# Side-chain preferences of a nanobody designed against mycoredoxin

The target was mycoredoxin from an unclassified member of the Caldilineaceae.

Target sequence: MSDQKDSQVVVYSTTWCPDCIMAKKVLDSMKVDYTDINIEQDPDAVETVLSINNGSRSVPTIVFADGSTLTEPSVVVLRNRIEELSLAG

Starting nanobody, numbered sequentially along the chain: QVQLQESGGGLVQAGGSLRLSCAVSGSFSRIIRMGWYRQAPGKQREFVASILLDRTPLYRDSVKGRFTISRDNAKNTVYLQMNSLKPEDTAVYYCNADVNYDDNYYDYGNYWGQGTQVTVSS

Folding the sequences together gives this model.
């Protein structure tokens, strides 16, 4: 059992999700420490996404330490939020 | 309509531990996020930790490894276990929660507790 890493960002995703892959690539390129949660077989994760997105199972849904969220963001929007919150590594 | 009640604050020596609790009561369907913020005198309130409905935690960088957040969805309560406390952790700690009022996902509210003092002496 590996130690669970504390993170400042959580990404909710699915396997077949090009936008999720792009979002993770942005996070990786900016050296952001994040937790990736695949919702496909996780009812609690689905409920979390539905609650954030007003009933929509939209992915990627990204939750930041300040409590703010982005749902299906563009690369520019995601990069700007990471810079605003000083999350880049 | 929704009330948050903190407990568990107090005075402790540096290196010590405290466990904060925050219970949410009132009229709501679900708690989307529960978390802790803190404010020291003369400073802006800052995020400490939060926990999502699925129990996924988020932490401020300066508390990683020392603080652990958890939630009990059946009791609508969030906990913050604070270990290895330092004088710089001295602050009033506020519980915060985002809730949905009913089974639809459109109506939500954000609520704060009254705060509980944590004082860490050197």
């Amino acid at each position: 059992m590996s130690d669970q890493k504390d993170s400042q960002v959580v990404v909710y995703s699915t396997t077949w999700c090009p936008d999720c892959i792009m979002a993770k690539k942005v996070l990786d390129s900016m050296k952001v420490d994040y937790t990736d949660i695949n919702i496909e077989q996780d009812p609690d994760a689905v409920e979390t996404v539905l609650s954030i997105n007003n009933g929509s199972r939209s992915v990627p849904t990204i939750v930041f330490a300040d409590g703010s969220t982005l749902t299906e963001p563009s690369v520019v929007v995601l990069r700007n939020r990471i810079e605003e919150l000083s999350l880049a590594g | 309509q929704v009330q948050l009640q903190e407990s568990g604050g107090g005075l402790v020596q540096a290196g010590g531990s405290l466990r904060l609790s925050c219970a949410v009561s009132g009229s709501f369907s679900r708690i989307i996020r529960m978390g802790w913020y803190r404010q020291a005198p003369g400073k802006q309130r800052e995020f400490v930790a939060s926990i999502l409905l699925d129990r996924t935690p988020l932490y401020r960088d300066s508390v990683k490894g020392r603080f652990t957040i958890s939630r009990d969805n059946a009791k609508n309560t969030v906990y913050l276990q604070m270990n290895s406390l330092k004088p710089e952790d001295t602050a009033v700690y506020y519980c915060n929660a985002d809730v949905n009022y009913d089974d639809n996902y459109y109506d939500y509210g954000n609520y704060w507790g009254q705060g509980t003092q944590v004082t860490v002496s050197s």

All structures and binding outcomes described here were predicted by computation, and none was measured.

## The CDR2 and CDR3 loops

The nanobody mutant L53Q showed a large predicted loss relative to the starting design. Leu53, in CDR2, had packed against Glu47 in a target helix, whereas the glutamine variant could not be placed reliably. A nonpolar side chain may have been better suited to covering the aliphatic part of that glutamate.

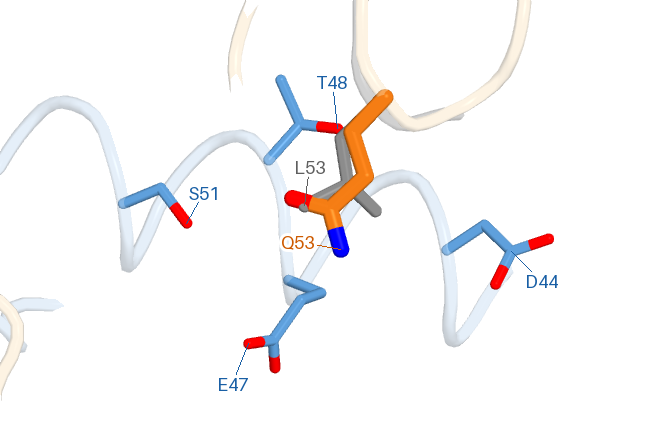
L53Q near target Asp44, Glu47, Thr48 and Ser51, with the old side chain gray, the new one orange and target residues blue. Here and below, any dashes link polar atoms that lie close in one sampled model; the discussion ignores those that don't recur across predictions.

P57G left predicted affinity essentially unchanged, and the starting design remained the current lead. In CDR2, Pro57 had only grazed target Gln4, Ser7 and Val10, and glycine grazed Ser7 alone. Despite minor contact shifts elsewhere, the proline ring appeared to contribute little.

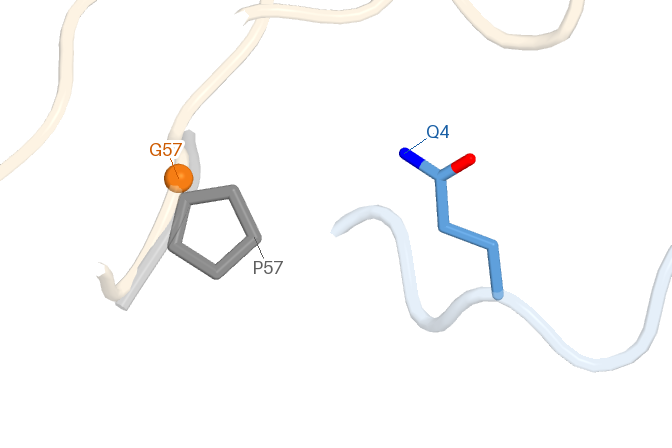
P57G beside target Gln4.

Y108S came out ahead in the prediction and became the current lead. Neither tyrosine nor serine at this CDR3 position made a persistent target contact. Binder Asp54 gained a hydrogen bond to target Thr48, but that bond had also appeared with P57G, so the contacts did not readily explain the gain.

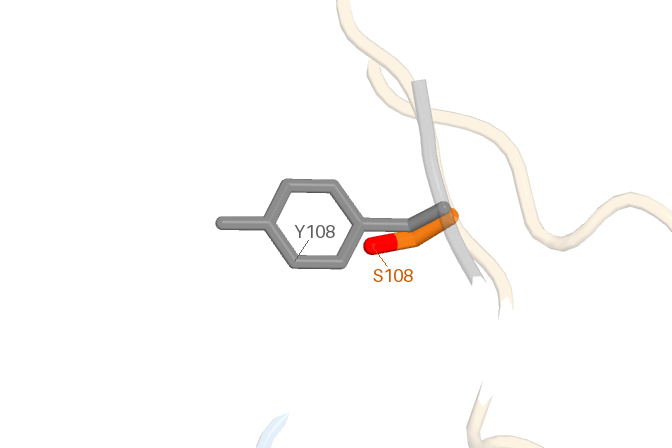
Y108S, with no target residue close enough to be drawn.

With Y59K, the modelled interface improved again, and the mutation was carried forward. In CDR2, Tyr59 had rested against target Asp6 and formed a backbone hydrogen bond with target Ser7. Lysine kept both interactions, added a salt bridge to Asp6, and packed against and hydrogen-bonded to target Gln4. Its flexible, positively charged side chain probably complemented this polar N-terminal segment better than an aromatic ring.

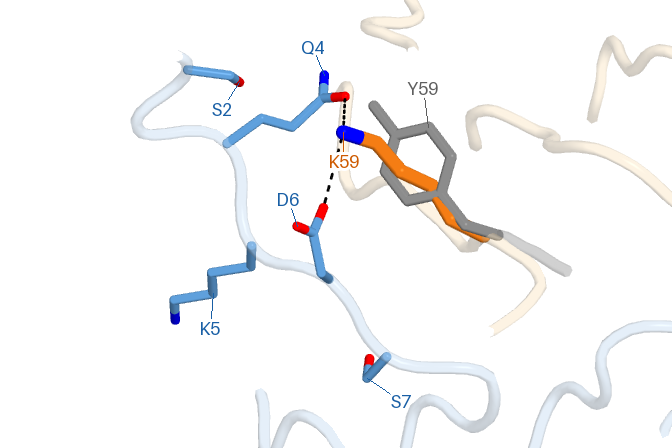
Y59K alongside target Gln4, Lys5, Asp6 and Ser7.

The mutant L52Q/P57R/N100L fell far behind the current lead in the prediction. Binder Leu52 had packed against target Tyr12 and Val63, Pro57 against target Gln4 and Lys5, and Asn100, in CDR3, had hydrogen-bonded to target Ser51. No dependable complex emerged for the mutant. A polar amide on a hydrophobic patch, a positive charge near Lys5 and a lost hydrogen bond were all plausible causes, but could not be separated.

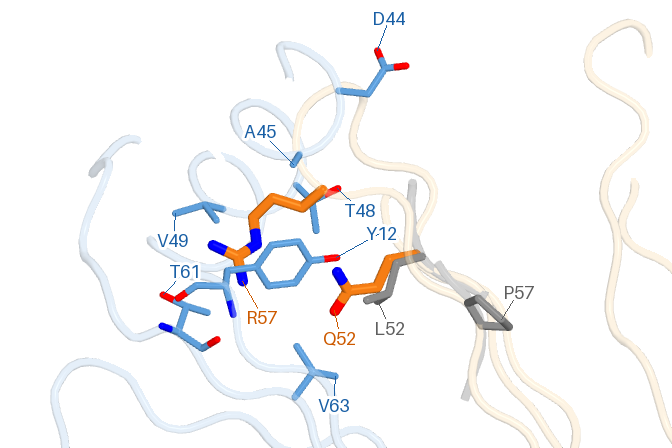
L52Q and P57R laid onto the earlier design's pose, with target residues including Tyr12, Thr48 and Val63.

L58Y sharply decreased predicted affinity. Leu58, in CDR2, had lain against Val9, Val10, Val63 and Phe64, a hydrophobic group on the target's strands. The tyrosine variant had no well-defined binding mode, suggesting that this site could not accommodate the larger, hydroxyl-bearing ring.

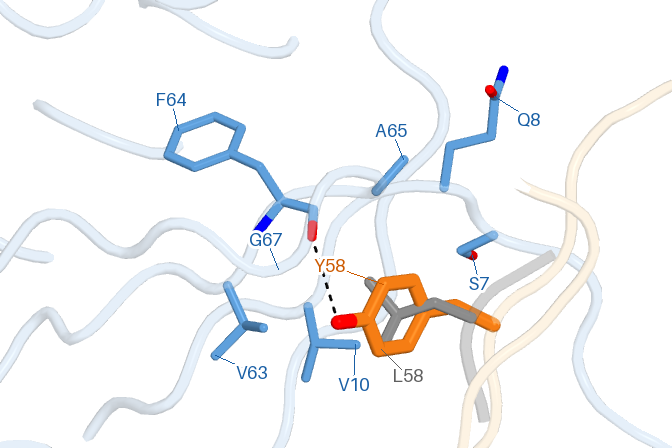
L58Y among target residues including Val10, Val63, Phe64 and Ala65.

## CDR1 and the neighbouring loops

I32Y/P57A/Y106R produced a predicted gain and became the current lead. In CDR1, Ile32 had contacted target Ser51, and tyrosine extended this packing to target Ile52, while binder Asn100 also came to pack against Ser51. The other mutations reduced contact: Ala57 only brushed the target's N-terminal segment, and Arg106, in CDR3, largely gave up the tyrosine's packing on target Asn54. Broader coverage of the helix was an attractive explanation, although no single mutation could be credited.

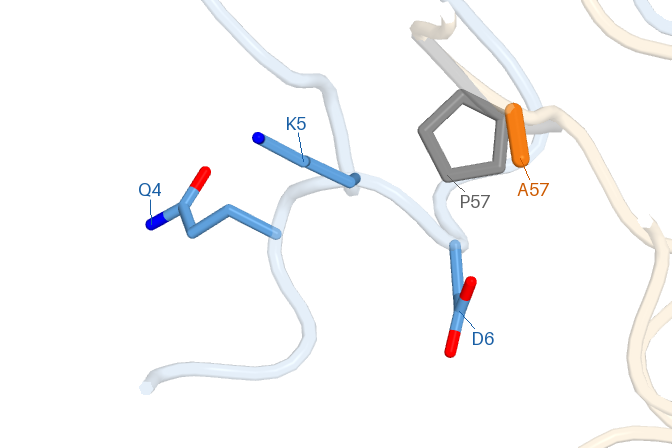
P57A next to target Gln4, Lys5 and Asp6.

R33N increased predicted affinity further and was retained. Arg33, in CDR1, had touched target Gly67 in the starting design but had no persistent contact in the current lead, and asparagine made none either. Framework residue Asp61 gained a backbone hydrogen bond to target Gln8. Any benefit was therefore probably indirect.

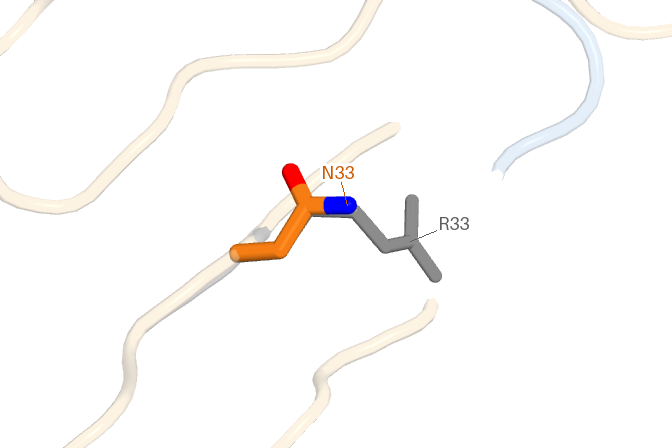
R33N, with no target residue within drawing range.

R30P was much less likely to bind, by the model. Arg30, in CDR1, had formed a salt bridge with target Glu47, which proline scarcely reached. The hydrogen bonds from binder Lys59 to target Gln4 and from binder Asp61 to target Gln8 also disappeared. Removing the charge, perhaps together with constraining the loop, seemed to unsettle even distant parts of the interface.

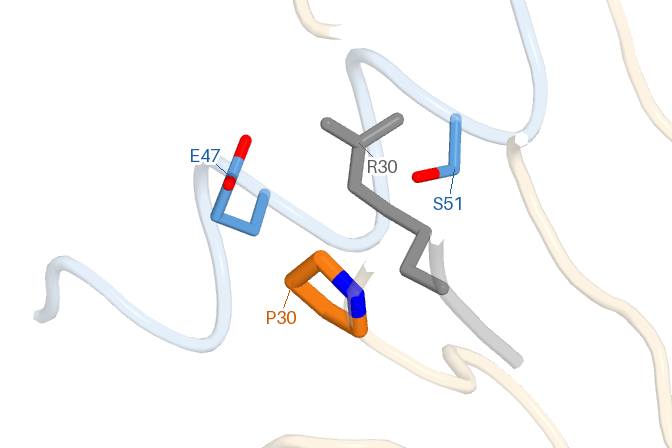
R30P facing target Glu47 and Ser51.

## Contacts along the target helix

The modelled interface deteriorated severely with D54P. Asp54, in CDR2, had hydrogen-bonded to target Tyr12 and Thr48, made a further backbone hydrogen bond to Thr48, and packed against target Tyr12, Asp44 and Ala45. Proline kept only the Asp44 contact. Binder Leu53 acquired a backbone hydrogen bond to Thr48 but lost its packing on target Glu47. Having neither a carboxylate nor a backbone NH, proline presumably could not sustain the original network.

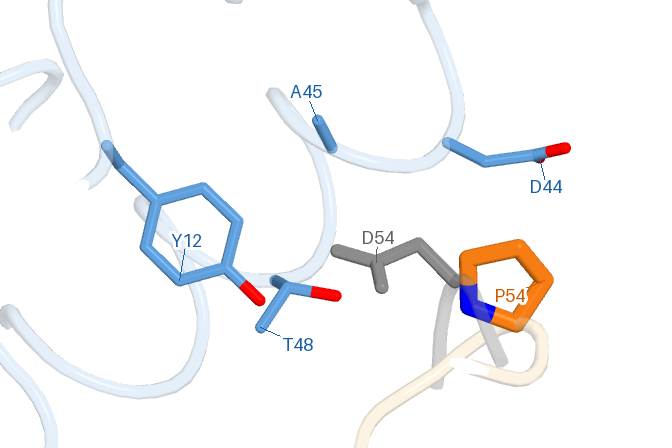
D54P with target Tyr12, Asp44, Ala45 and Thr48.

R30Y/L53T/N100R caused a large predicted loss. The mutations replaced the binder's two residues that met target Glu47 through a salt bridge and nonpolar packing, along with the asparagine that hydrogen-bonded to target Ser51. The complex could no longer be modelled with confidence. This agreed with the earlier sensitivity of positions 30 and 53, without revealing each mutation's share.

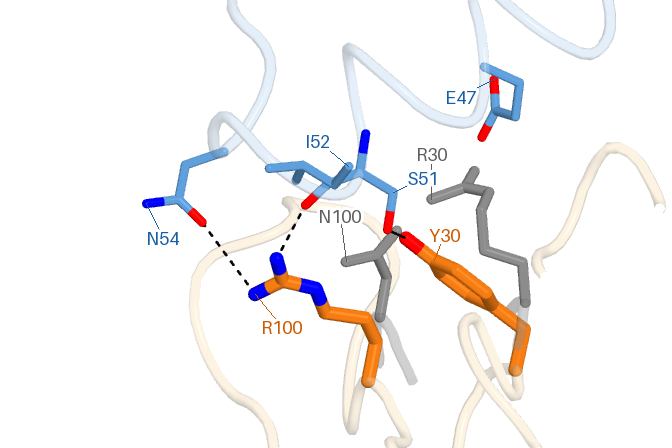
R30Y and N100R near target Glu47, Ser51, Ile52 and Asn54.

L53H came out behind the current lead in the prediction. Histidine still packed against target Glu47, as leucine had, but binder Asp54 lost its backbone hydrogen bond to target Thr48 and binder Thr56 lost contact with target Ile37. Together with L53Q, this suggested that leucine's shape and nonpolar character helped to seat the surrounding loop.

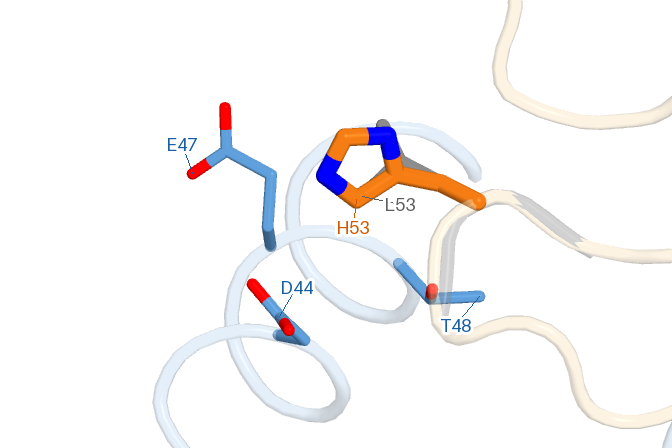
L53H beside target Asp44, Glu47 and Thr48.

## Contacts across the strands, N-terminal segment and helix

For T56V/K59Y/D102A, predicted affinity decreased. Val56 preserved the threonine's packing against target Val10 and Ile37, and CDR3 position 102 had no lasting contact before or after. Tyr59 still touched target Asp6, but lacked the lysine's salt bridge and its hydrogen bonds to target Gln4 and Ser7. Binder Asp54 also lost a hydrogen bond to target Thr48. Given the earlier gain from Y59K, its reversal was the likeliest cause, though the other mutations may have contributed.

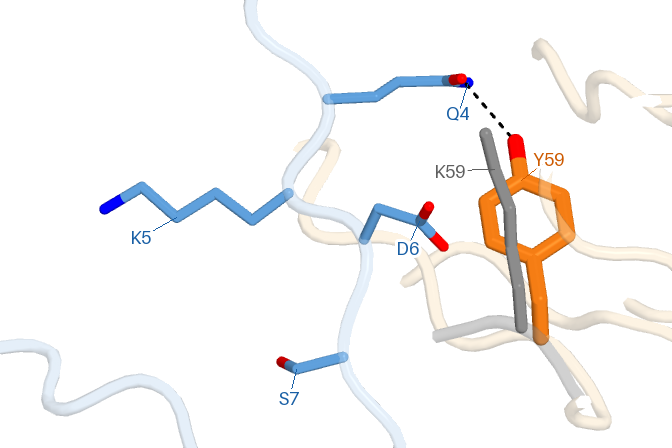
K59Y alongside target Gln4, Lys5, Asp6 and Ser7.

L58I was about level with the current lead in the prediction and was not adopted. Isoleucine maintained the leucine's contacts with target Val10 and Val63, while exchanging Val9 and Phe64 for Gln8 and Ala65. The site apparently tolerated different branching when size and hydrophobicity were conserved.

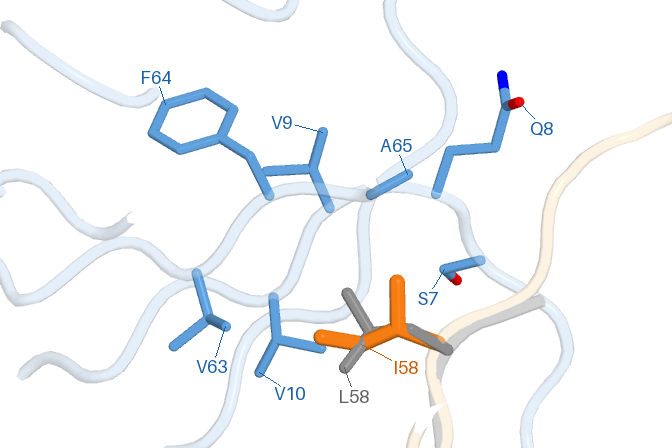
L58I among target residues including Gln8, Val9, Val10, Val63, Phe64 and Ala65.

Y32Q lowered predicted affinity greatly. Glutamine still packed against target Ser51 and added a hydrogen bond to its backbone, but no longer reached target Ile52 as tyrosine had. Binder Asn100 also stopped packing against Ser51. The new polar bond seemed a poor substitute for the ring's nonpolar coverage of the helix.

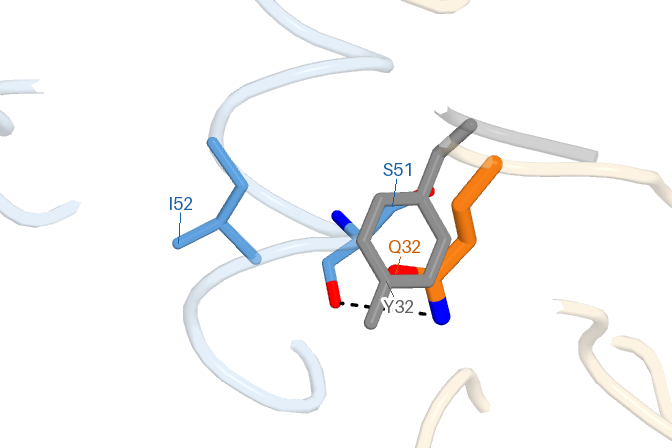
Y32Q next to target Ser51 and Ile52.

R30H/D54E/R106Y ranked far behind in the prediction, and no reliable arrangement was found for its complex. Histidine, being shorter and mostly neutral, was unlikely to reproduce the Arg30 salt bridge to target Glu47. Glutamate kept the charge of Asp54 but may have been too long for its hydrogen bonds to target Tyr12 and Thr48. Arg106 had made only marginal contact, and tyrosine had occupied that position in earlier leads, so suspicion fell mainly on the other two mutations.

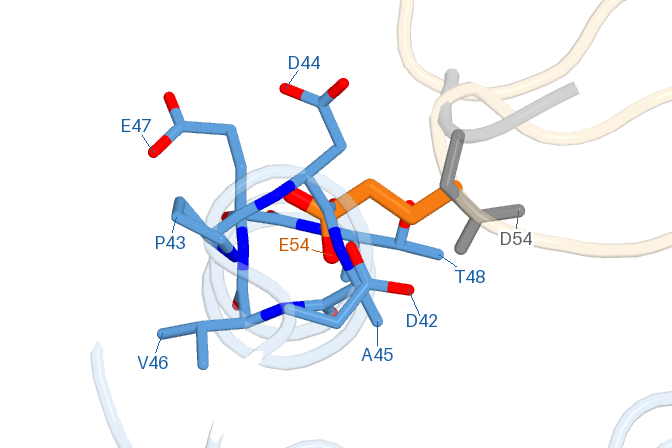
D54E laid onto the earlier design's pose, with target residues including Asp44, Ala45, Glu47 and Thr48.

With L58G, the predicted loss was large. Glycine gave up all of the leucine's packing on the target strands and only skimmed target Ser7. Hydrogen bonds from binder Asp54, Lys59 and Asp61 to target Thr48, Ser7 and Gln8, respectively, were lost too. Alongside the tyrosine and isoleucine results, this implied that a medium-sized aliphatic side chain anchored the region.

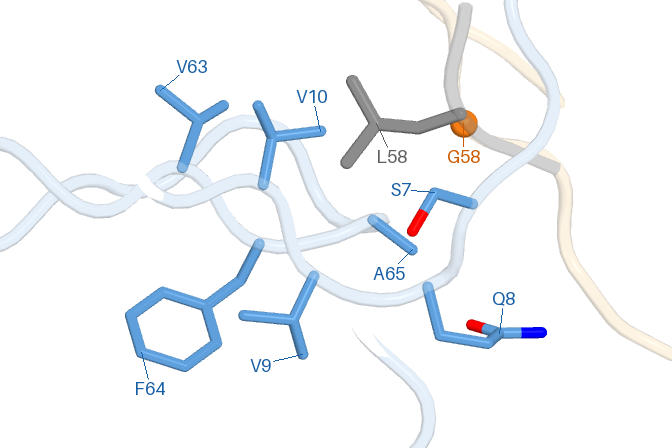
L58G with target residues including Ser7, Val9, Val10, Val63 and Phe64.

## The interface as a whole

The best design was the lead established by R33N, which carried I32Y/R33N/P57A/Y59K/Y106R/Y108S. Its interface was modelled with confidence, and it came out far ahead of the starting nanobody in the prediction.

Final sequence: QVQLQESGGGLVQAGGSLRLSCAVSGSFSRIYNMGWYRQAPGKQREFVASILLDRTALKRDSVKGRFTISRDNAKNTVYLQMNSLKPEDTAVYYCNADVNYDDNYRDSGNYWGQGTQVTVSS

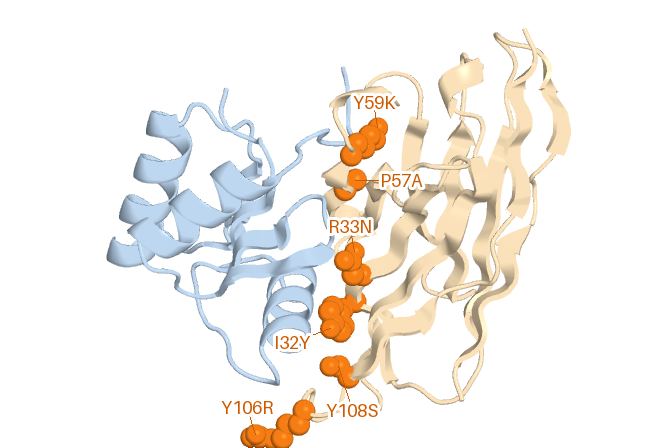
The final complex, with the target pale blue, the binder pale orange and the side chains that differ from the start as orange spheres.

On the target's strands, the predictions favored leucine or isoleucine at binder position 58, against Val10 and Val63. Binder Leu52 and Thr56 extended this packing to target Tyr12 and Ile37, although neither was varied alone. At the target's N-terminal segment, lysine was preferred to tyrosine at binder position 59, where it paired with Asp6.

Along the target helix, the predictions favored binder Arg30 and Leu53 as charged and nonpolar partners for Glu47, the short carboxylate of binder Asp54 between Tyr12 and Thr48, and the ring of binder Tyr32 over Ser51 and Ile52. Binder Asn100 and Tyr105 also contacted this helix, but were not tested individually. Smaller polar residues were favored at binder positions 33 and 108, away from steady contact, and position 57 tolerated small side chains.

The models argued against proline at binder positions 30 and 54, glutamine at 32, glutamine or histidine at 53, and either glycine or a bulky tyrosine at 58.